# A nanobody against a VOC domain-containing protein

The nanobody covered a largely aromatic surface of its target, a VOC domain-containing protein. Several strands contributed to this surface, along with two short helical stretches and loops carrying both aromatic and acidic side chains.

Target sequence: MKNRVTGIGGLFFKSDDPKAAKEWYKKHLGFNTDDYGSTFWWQNKEGNDCSTQWSPFTKDTSYFEPSKKDFMFNYRVENLVELLAELEKEGVTIVGEMQEFEYGKFGWILDNEGNKIELWEPIDAAFK

Starting binder sequence: EVQLVESGGGLVQAGGSLRLSCVASGIIVSDYTLAWYRQPPGNERDWVATILPWRIAYADSVKGRFTVSRDNAKNTLYLQMNSLEPEDTATYYCWDARSKIWGQGTLVTVSS

Predicted structure:
Amino acid sequence: MKNRVTGIGGLFFKSDDPKAAKEWYKKHLGFNTDDYGSTFWWQNKEGNDCSTQWSPFTKDTSYFEPSKKDFMFNYRVENLVELLAELEKEGVTIVGEMQEFEYGKFGWILDNEGNKIELWEPIDAAFK
Amino acid sequence: EVQLVESGGGLVQAGGSLRLSCVASGIIVSDYTLAWYRQPPGNERDWVATILPWRIAYADSVKGRFTVSRDNAKNTLYLQMNSLEPEDTATYYCWDARSKIWGQGTLVTVSS
């Protein structure tokens, strides 16, 4: 049995003031921040470089829709096309169409509480 | 209806700079994934940069020389191109990942 999720790819949340939030986390927790937030690099057990993004968003962002929650998690996956097909058979709500970019493949689902989840088949090298 | 309109292309000497614009309608540039591509004369389109709501990535050939930015008030994506080389000569396109719509392109010619 393959693991479907291989790691956390992103922690996204709504903020009253994303700039002030980034400054607070930089000052008090030592985050390296840029215009989008902070990227955390780590190695999986095979020694491959992986990244996790931390990003505050403005409260009016539509990126978390249709969820009304103030957060969205991104999970890294090995084979997104296969996973989305299996999730659909299991009755999981798929949000929109899968998208593919130089950063990898992206898909979206809703969990049992209506939280939006971003699923990411990564190409971490594009971040470097 | 999604529309993307590029502008700012022109003739520039090697070592020079240009700033391209992509004005969007039908989408909000801060919430959508957009990309810059370029097509050199007689060649296929090459990826230049992809702009996610949470990250930007650049092709290796342009890192350090090209910078993407957004102006949300004008709903516009920019490509600042510095230290231009003749190999950067191409038609530059803006692309929206969700609608899969391309702009019409703007020609950049870099003379030696």
């Amino acid at each position: 049995m393959k693991n479907r999720v291989t790691g956390i790819g992103g922690l996204f949340f709504k903020s009253d003031d994303p700039k002030a939030a980034k400054e607070w986390y930089k000052k008090h927790l030592g985050f390296n921040t840029d215009d989008y937030g902070s990227t955390f690099w780590w190695q999986n057990k095979e020694g491959n470089d992986c990244s996790t993004q931390w990003s505050p968003f403005t409260k009016d962002t539509s990126y978390f829709e249709p969820s009304k929650k103030d957060f969205m998690f991104n999970y890294r996956v090995e084979n997104l096309v296969e996973l989305l097909a299996e999730l659909e058979k299991e009755g999981v709500t798929i949000v929109g169409e899968m998208q593919e970019f130089e950063y990898g493949k992206f898909g979206w689902i809703l969990d049992n509480e209506g939280n939006k989840i971003e699923l990411w088949e990564p190409i971490d090298a594009a971040f470097k | 209806e999604v529309q993307l309109v590029e502008s700012g292309g022109g003739l520039v000497q090697a070592g020079g700079s240009l700033r391209l614009s992509c004005v969007a309608s039908g989408i909000i540039v801060s919430d959508y994934t957009l990309a810059w591509y370029r097509q050199p004369p007689g060649n296929e389109r090459d990826w230049v940069a992809t702009i996610l709501p949470w990250r930007i990535a650049y092709a290796d050939s342009v890192k350090g020389r090209f910078t993407v930015s957004r102006d949300n008030a004008k709903n516009t994506l920019y490509l600042q191109m510095n230290s231009l080389e003749p190999e950067d000569t191409a038609t530059y396109y803006c692309w929206d990942a969700r609608s899969k719509i391309w702009g019409q392109g703007t020609l950049v010619t870099v003379s030696s």

Every structure here was modeled, and every binding outcome was predicted from the modeled interface rather than measured. Residue numbers run sequentially along each chain, not by an antibody scheme.

At the start, the binder's CDR2 placed Trp54 among target Phe12, Tyr63 and Phe106. In CDR1, Asp31 hydrogen-bonded to target Thr61 and Ser62, while binder Thr33, Trp95 and Ala97 gathered around target Phe101. Each trial was made on the best design so far, called the current lead.

## CDR2 and the target's loop tyrosines

In trial 1, the model suggested that T50S with I56K left affinity higher than before. Binder Thr50 had hydrogen-bonded to target Glu102, whereas Ser50 bonded to target Tyr103 and still rested against it. Binder Lys56 kept the isoleucine's contact with target Tyr36 but lost its backbone hydrogen bond to Tyr103. Elsewhere, binder Trp47 met Tyr103, and hydrogen bonds joined binder Arg55 to target Ser51 and the backbones of binder Tyr58 and target Ala126. Neither substitution could be credited alone, and both were carried forward.

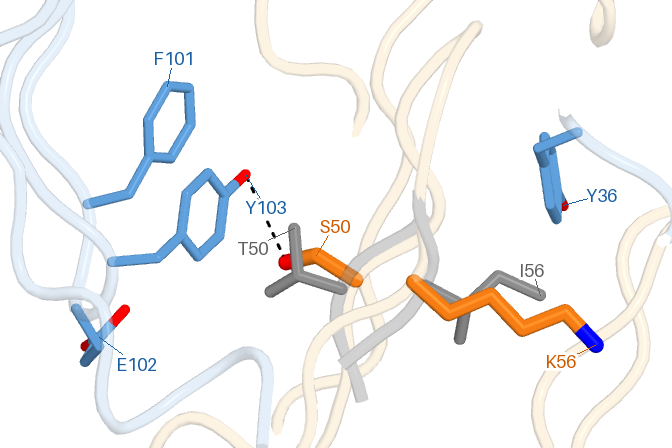
T50S and I56K with target Tyr36, Phe101, Glu102 and Tyr103, showing old side chains in gray, new ones in orange and target residues in blue. In every panel, a dashed line is a polar contact in that particular model; the text counts only contacts that most of the models share.

Carrying R55G in trial 2, the binder was predicted to attach about as firmly as the current lead. Arg55 had lain against target Thr39 and Phe127 and hydrogen-bonded to target Ser51 and the Phe127 backbone. Glycine only grazed target Tyr36. New contacts, binder Leu52 with target Phe106 and binder Lys63 with target Ala126, may have offset the loss. The lead kept its arginine.

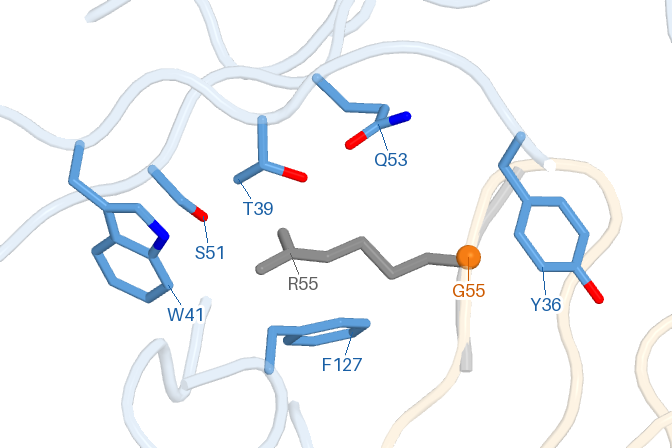
R55G with target Tyr36, Thr39, Ser51 and Phe127.

## CDR1 and the Thr61–Ser62 edge of the target

When trial 3 introduced D31S and A57E, the prediction was far looser binding. Binder Asp31 had hydrogen-bonded to target Thr61 and Ser62, and binder Ala57 had nestled against target Tyr103, Ala126 and Phe127. The variant could not be placed reliably, so its contacts were unknown. Serine may have been too short to replace the aspartate, or glutamate too large and charged for a nonpolar niche. Both were discarded.

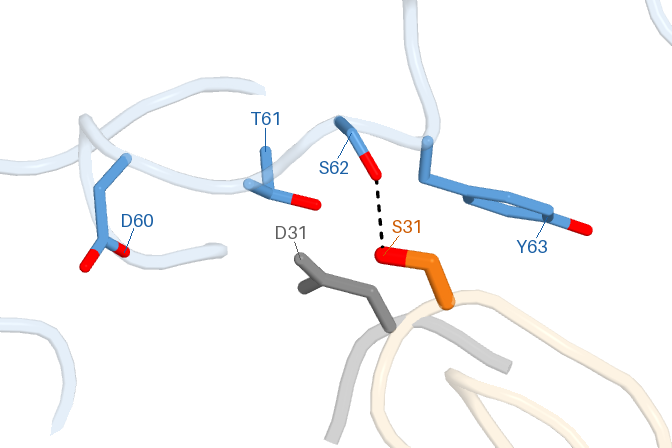
D31S with target Asp60, Thr61, Ser62 and Tyr63.

For trial 4, the model suggested that I28T left affinity about where it was. Neither side chain at this CDR1 position made lasting contact with the target. Binder Ala57 and Tyr58 lost their interactions with target Ala126 at no evident cost, and the current lead stood.

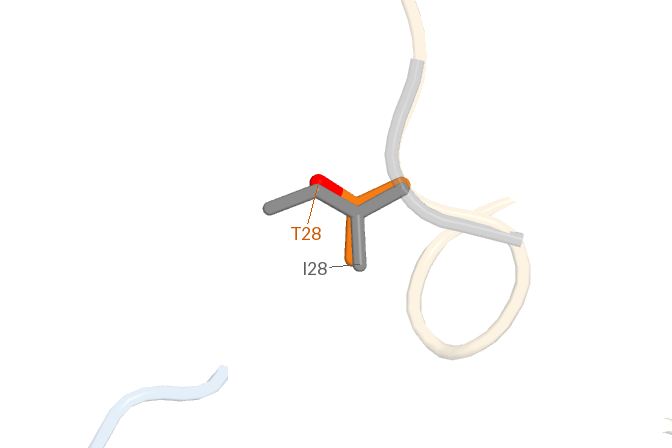
I28T in the binder's CDR1.

## CDR2 and the contacts on either side

With I51N and A97S in trial 5, the binder was expected to attach more firmly. Binder Ile51 had simply leaned on target Tyr36, and asparagine kept that contact while adding a hydrogen bond. In CDR3, Ser97 touched target Phe101 as alanine had. Binder Ala57 lost contact with target Ala126. The new bond was a plausible source of the gain, since tyrosine can engage a polar amide as well as pack against it, but the substitutions were not separated. Both entered the current lead.

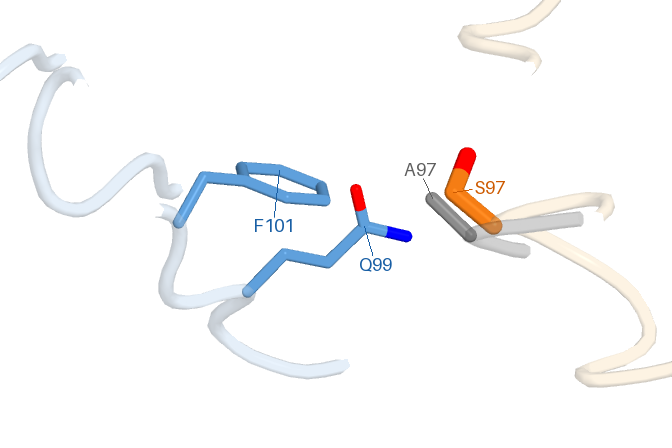
A97S with target Gln99 and Phe101.

Introducing S50I and R55V in trial 6 gave looser predicted binding. Binder Ile50 touched target Phe101, giving up the serine's packing and hydrogen bond with target Tyr103. Binder Val55 still reached target Phe127, but not Thr39 or Ser51. Trading polar groups for branched hydrocarbons may have cost more than was regained by new contacts from binder Leu52 and Trp54. The pair was dropped.

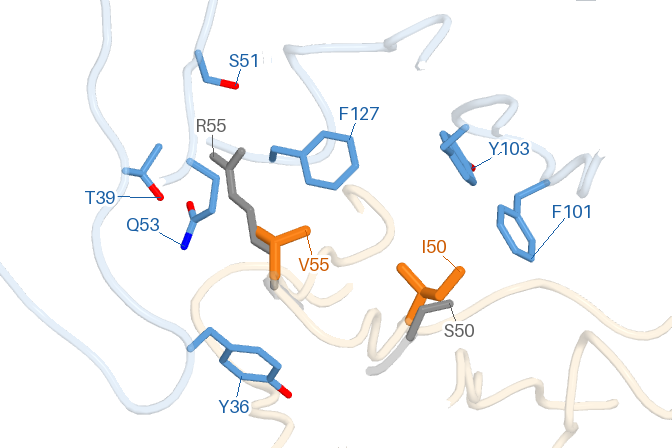
S50I and R55V with target Thr39, Ser51, Phe101, Tyr103 and Phe127.

In trial 7, the model suggested that D31L with S97D left affinity far lower, and it found no dependable bound arrangement. A leucine side chain could not have reproduced the hydrogen bonds from binder Asp31 to target Thr61 and Ser62. Binder Asp97 would also have put a charge where serine had met the ring of target Phe101. Either could have been responsible, and neither was kept.

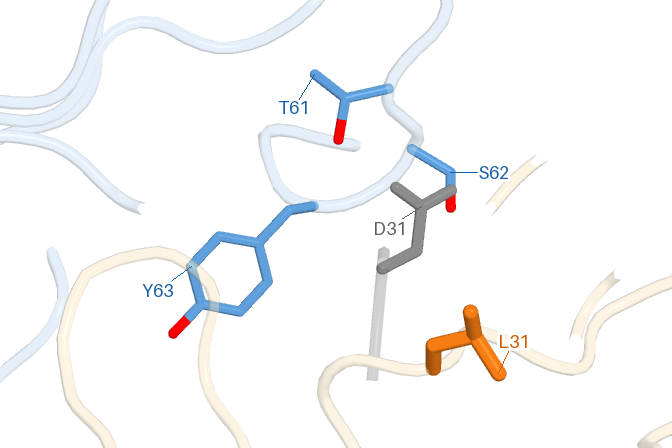
D31L, overlaid on the earlier design's pose, with target Thr61, Ser62 and Tyr63.

## The aromatic pocket and its rim

Carrying W54I and R55V in trial 8, the binder was predicted to attach far less firmly. Trp54 had sat among target Phe12, Gln53, Phe57, Tyr63 and Phe106, hydrogen-bonding to Tyr63 and Glu118. Isoleucine retained part of that packing and made backbone bonds to target Gln53 and Ser55, but lost Tyr63, Phe106 and Glu118. Binder Val55 again gave up target Thr39 and Ser51. The pocket probably favored the broad indole ring and its hydrogen-bond donor, although the valine may have shared the blame. The current lead was retained.

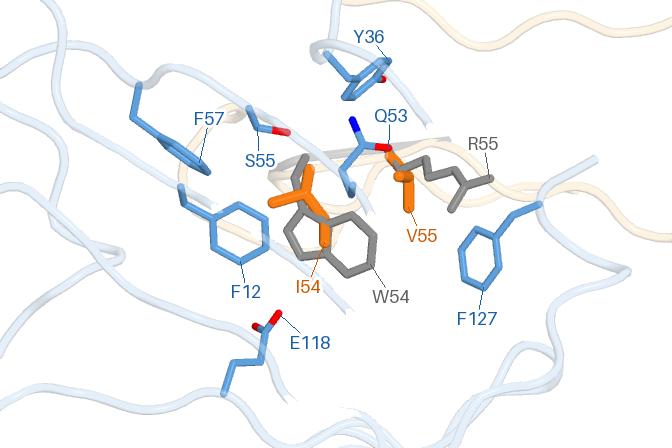
W54I and R55V with target Phe12, Gln53, Phe57, Glu118 and Phe127.

When L52A and K56L were introduced in trial 9, modeled binding became far looser. Binder Leu52 had spanned target Tyr103 and Phe127, whereas alanine reached only Tyr103. Binder Leu56 stayed against target Tyr36. Hydrogen bonds from binder Ser50 to target Tyr103 and from the binder's Trp54 backbone to target Gln53 disappeared, though others formed. A gap between the aromatic rings was one possible cause, and the loss of the lysine's charge another. Neither substitution was adopted.

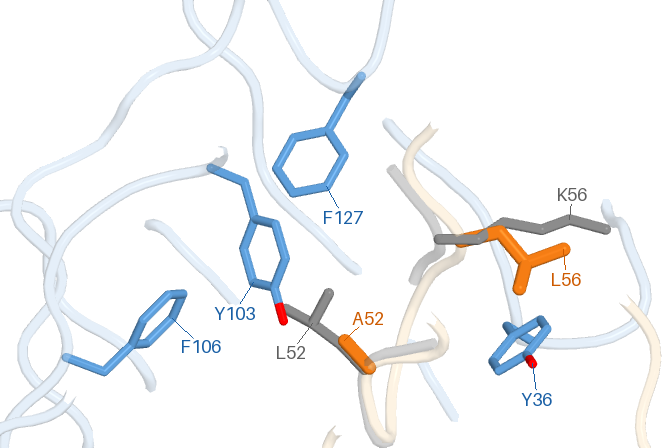
L52A and K56L with target Tyr36, Tyr103, Phe106 and Phe127.

The model suggested that N51I with R55G, in trial 10, left affinity lower than before. Binder Ile51 touched target Tyr36 without the asparagine's hydrogen bond, and Gly55 gave up target Thr39, Ser51 and Phe127. Because R55G alone had been tolerated in an earlier lead, position 51 was the likelier cause. The pair was set aside.

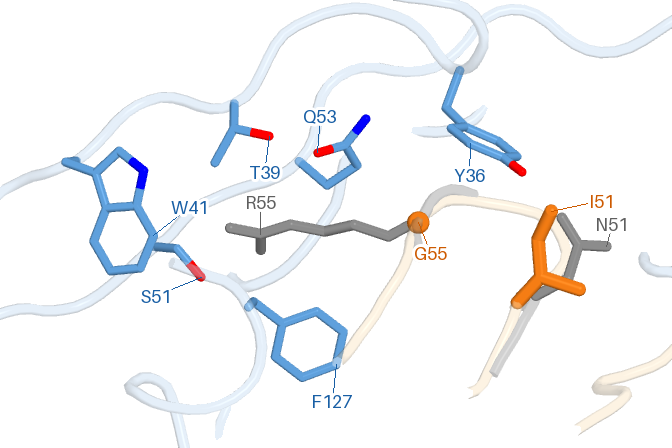
N51I and R55G with target Tyr36, Thr39, Ser51 and Phe127.

With D31T and W54L in trial 11, the binder was expected to attach far less firmly, and its position on the target was uncertain. The pair removed both the carboxylate facing target Thr61 and Ser62 and the indole among target Phe12, Phe57, Tyr63 and Phe106. Neutral threonine and the smaller leucine may each have been poor substitutes, but their effects could not be told apart. Both were rejected.

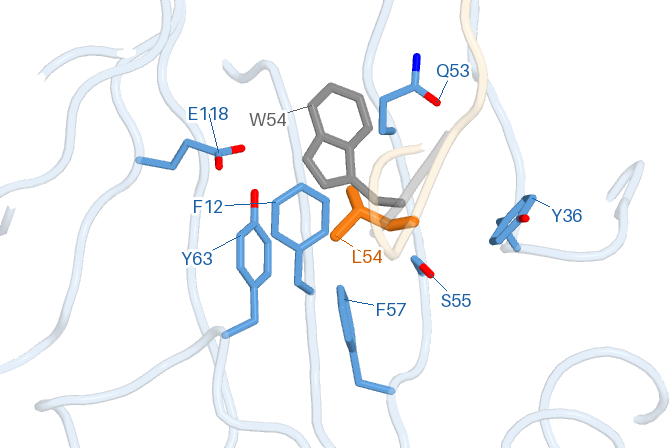
W54L with target Phe12, Gln53, Phe57, Tyr63 and Glu118.

## The flanks of CDR2

Introducing S50T and K56T in trial 12 gave roughly steady predicted binding. Binder Thr50 rested on target Tyr103 without the serine's hydrogen bond, and binder Thr56 kept the contact with target Tyr36. That bond therefore seemed dispensable. Since threonine was the starting residue at position 50, the result also hinted that trial 1 had benefited from replacing Ile56. The current lead did not change.

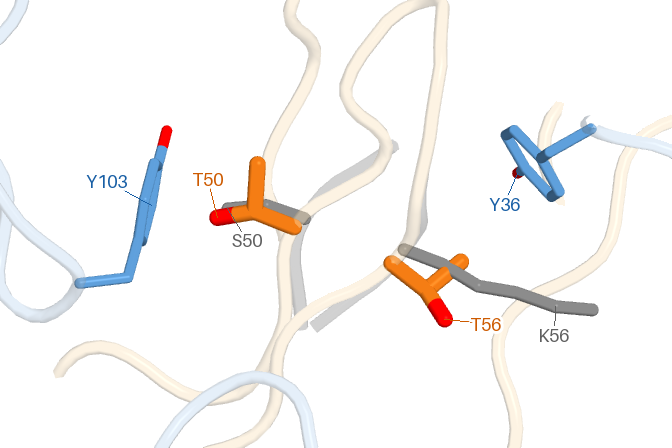
S50T and K56T with target Tyr36 and Tyr103.

In trial 13, the model suggested that Y58N with S97H left affinity essentially where it was. Binder position 58 only brushed target Ala126 with either side chain. The larger His97 reached target Gln99 as well as Phe101, while hydrogen bonds were both gained and lost along CDR2. The extra reach brought no net benefit, and the pair was not carried forward.

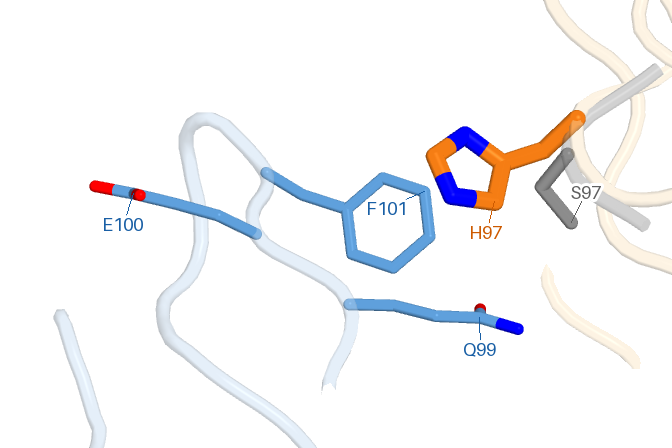
S97H with target Gln99, Glu100 and Phe101.

Carrying N51I and K56I in trial 14, the binder was predicted to attach less firmly. Both restored isoleucines lay against target Tyr36, and the only contact lost was the hydrogen bond from binder Asn51. Together with trials 5 and 10, this suggested a preference for polar partners around that tyrosine, although a contribution from position 56 remained possible. Asn51 and Lys56 stayed.

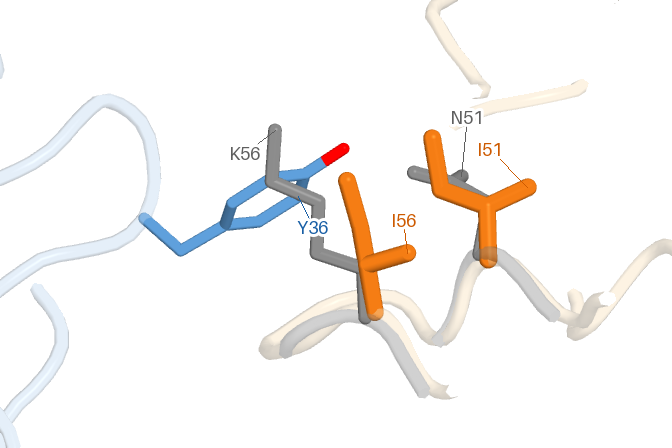
N51I and K56I with target Tyr36.

When trial 15 introduced Y58G, computed binding held about steady. Tyrosine and glycine alike made only glancing contact with target Ala126, so the ring apparently contributed little. Binder Arg55 lost target Thr39 and Ser51, and binder Trp54 lost its backbone bond to target Gln53, without a clear penalty. The current lead kept Tyr58.

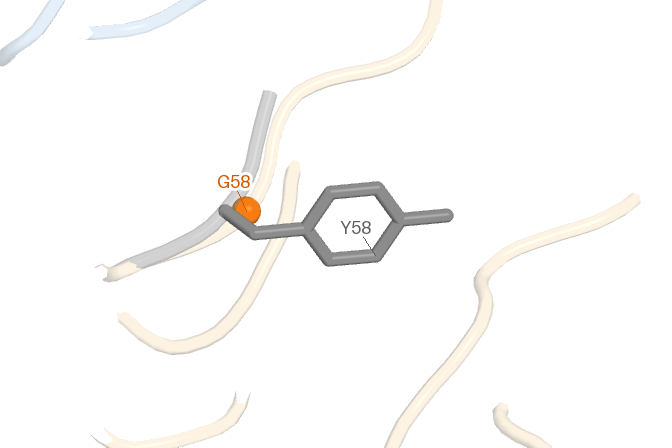
Y58G in the binder's CDR2.

For trial 16, the model suggested that N51W left affinity far lower than before. Like asparagine, tryptophan both touched and hydrogen-bonded to target Tyr36. That tyrosine gained a bond to the backbone of binder Leu52 and lost contact with binder Arg70. These small shifts did not explain so large a drop, though the bulky ring may have strained the loop. The substitution was discarded.

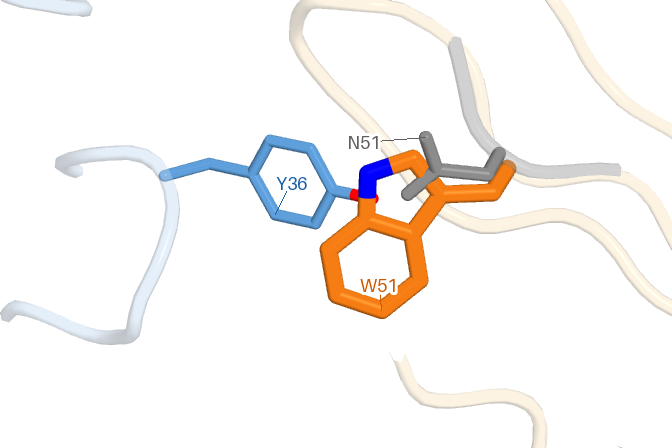
N51W with target Tyr36.

## CDR1 and CDR2 along the target's loops and helices

With T33F in trial 17, the binder was expected to attach more firmly. Thr33 had touched only target Phe101, whereas phenylalanine also reached target Tyr63, Tyr103, Phe106 and Trp108. The ring probably filled space in this aromatic cluster that threonine had left open. Binder Arg55 gained a hydrogen bond to target Thr39, while target Tyr103 lost its contact with binder Trp47 and its bond to binder Ser50. As the only substitution, T33F could be credited with the gain, and it joined the current lead.

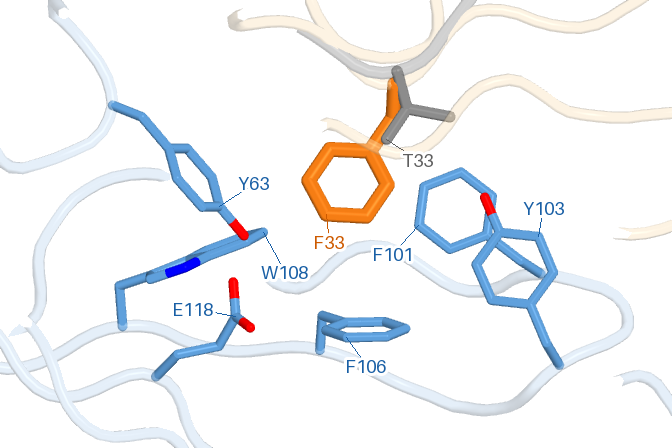
T33F with target Tyr63, Phe101, Tyr103, Phe106 and Trp108.

Introducing K56T in trial 18 gave about the same predicted binding. In the current lead, Lys56 formed a salt bridge with target Asp35 and lay against target Tyr36. Threonine preserved only the tyrosine contact. The charge pair apparently added little, as often happens when water competes for both partners. Lys56 was retained.

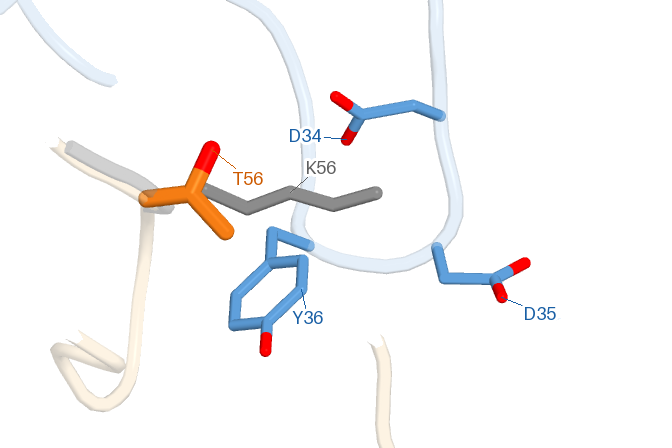
K56T with target Asp34, Asp35 and Tyr36.

In trial 19, the model suggested that Y32H left affinity much as it was. Binder Tyr32 had only skimmed target Ser62, and histidine made no consistent contact, so there was probably little to lose. The substitution was not taken up.

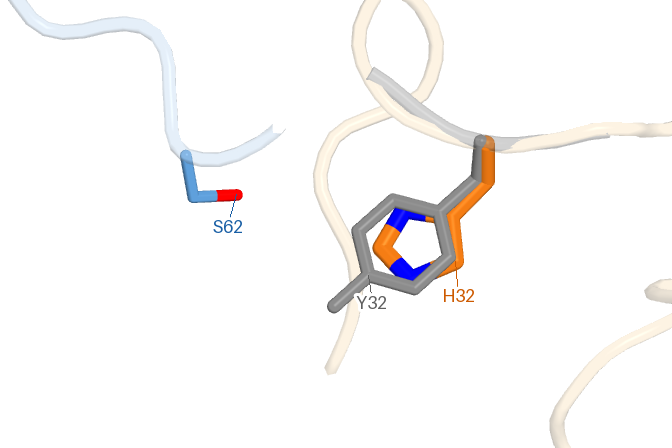
Y32H with target Ser62.

## The whole interface

The best design overall came from trial 17 and carried T33F, T50S, I51N, I56K and A97S. It was predicted to bind far better than the starting nanobody, and its interface was modeled with confidence.

Final binder sequence: EVQLVESGGGLVQAGGSLRLSCVASGIIVSDYFLAWYRQPPGNERDWVASNLPWRKAYADSVKGRFTVSRDNAKNTLYLQMNSLEPEDTATYYCWDSRSKIWGQGTLVTVSS

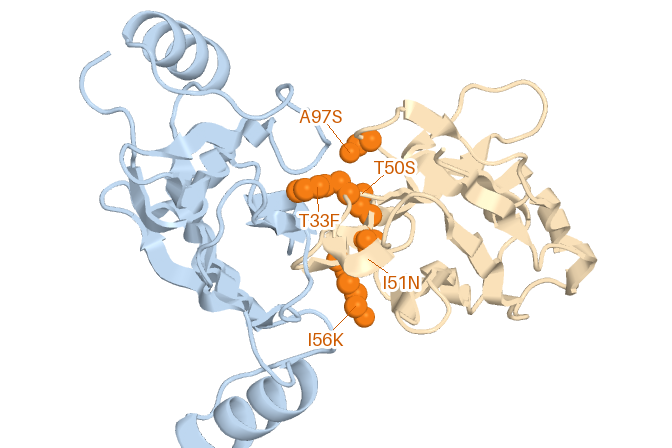
The final complex, with the target in pale blue, the binder in pale orange and side chains that differ from the start as orange spheres.

The predictions favored a binder that filled the target's aromatic surface with large side chains. Binder Phe33, against target Tyr63, Phe101, Tyr103, Phe106 and Trp108, had the most direct support. Paired substitutions also pointed to binder Trp54, which combined pocket packing with hydrogen bonds to target Tyr63 and Glu118, and to binder Leu52, which bridged target Tyr103 and Phe127.

Around that core, they favored compact polar residues on the binder: Asn51 against target Tyr36, Asp31 against target Thr61 and Ser62, and serine or threonine at position 50 beside target Tyr103. Every variant lacking Asp31 lost a reliable placement, although each carried a second substitution. Binder position 56 accepted lysine or threonine, position 55 arginine or glycine, and position 97 serine or histidine, while changes at 28, 32 and 58 made little difference.

The clearest thing to avoid was tryptophan at binder position 51. On the less direct evidence of pairs, the predictions also disfavored shrinking Leu52 or Trp54, replacing Asp31, putting branched hydrocarbons at 50, 51, 55 or 56, and placing acidic side chains at 57 or 97 against the target's aromatic rings.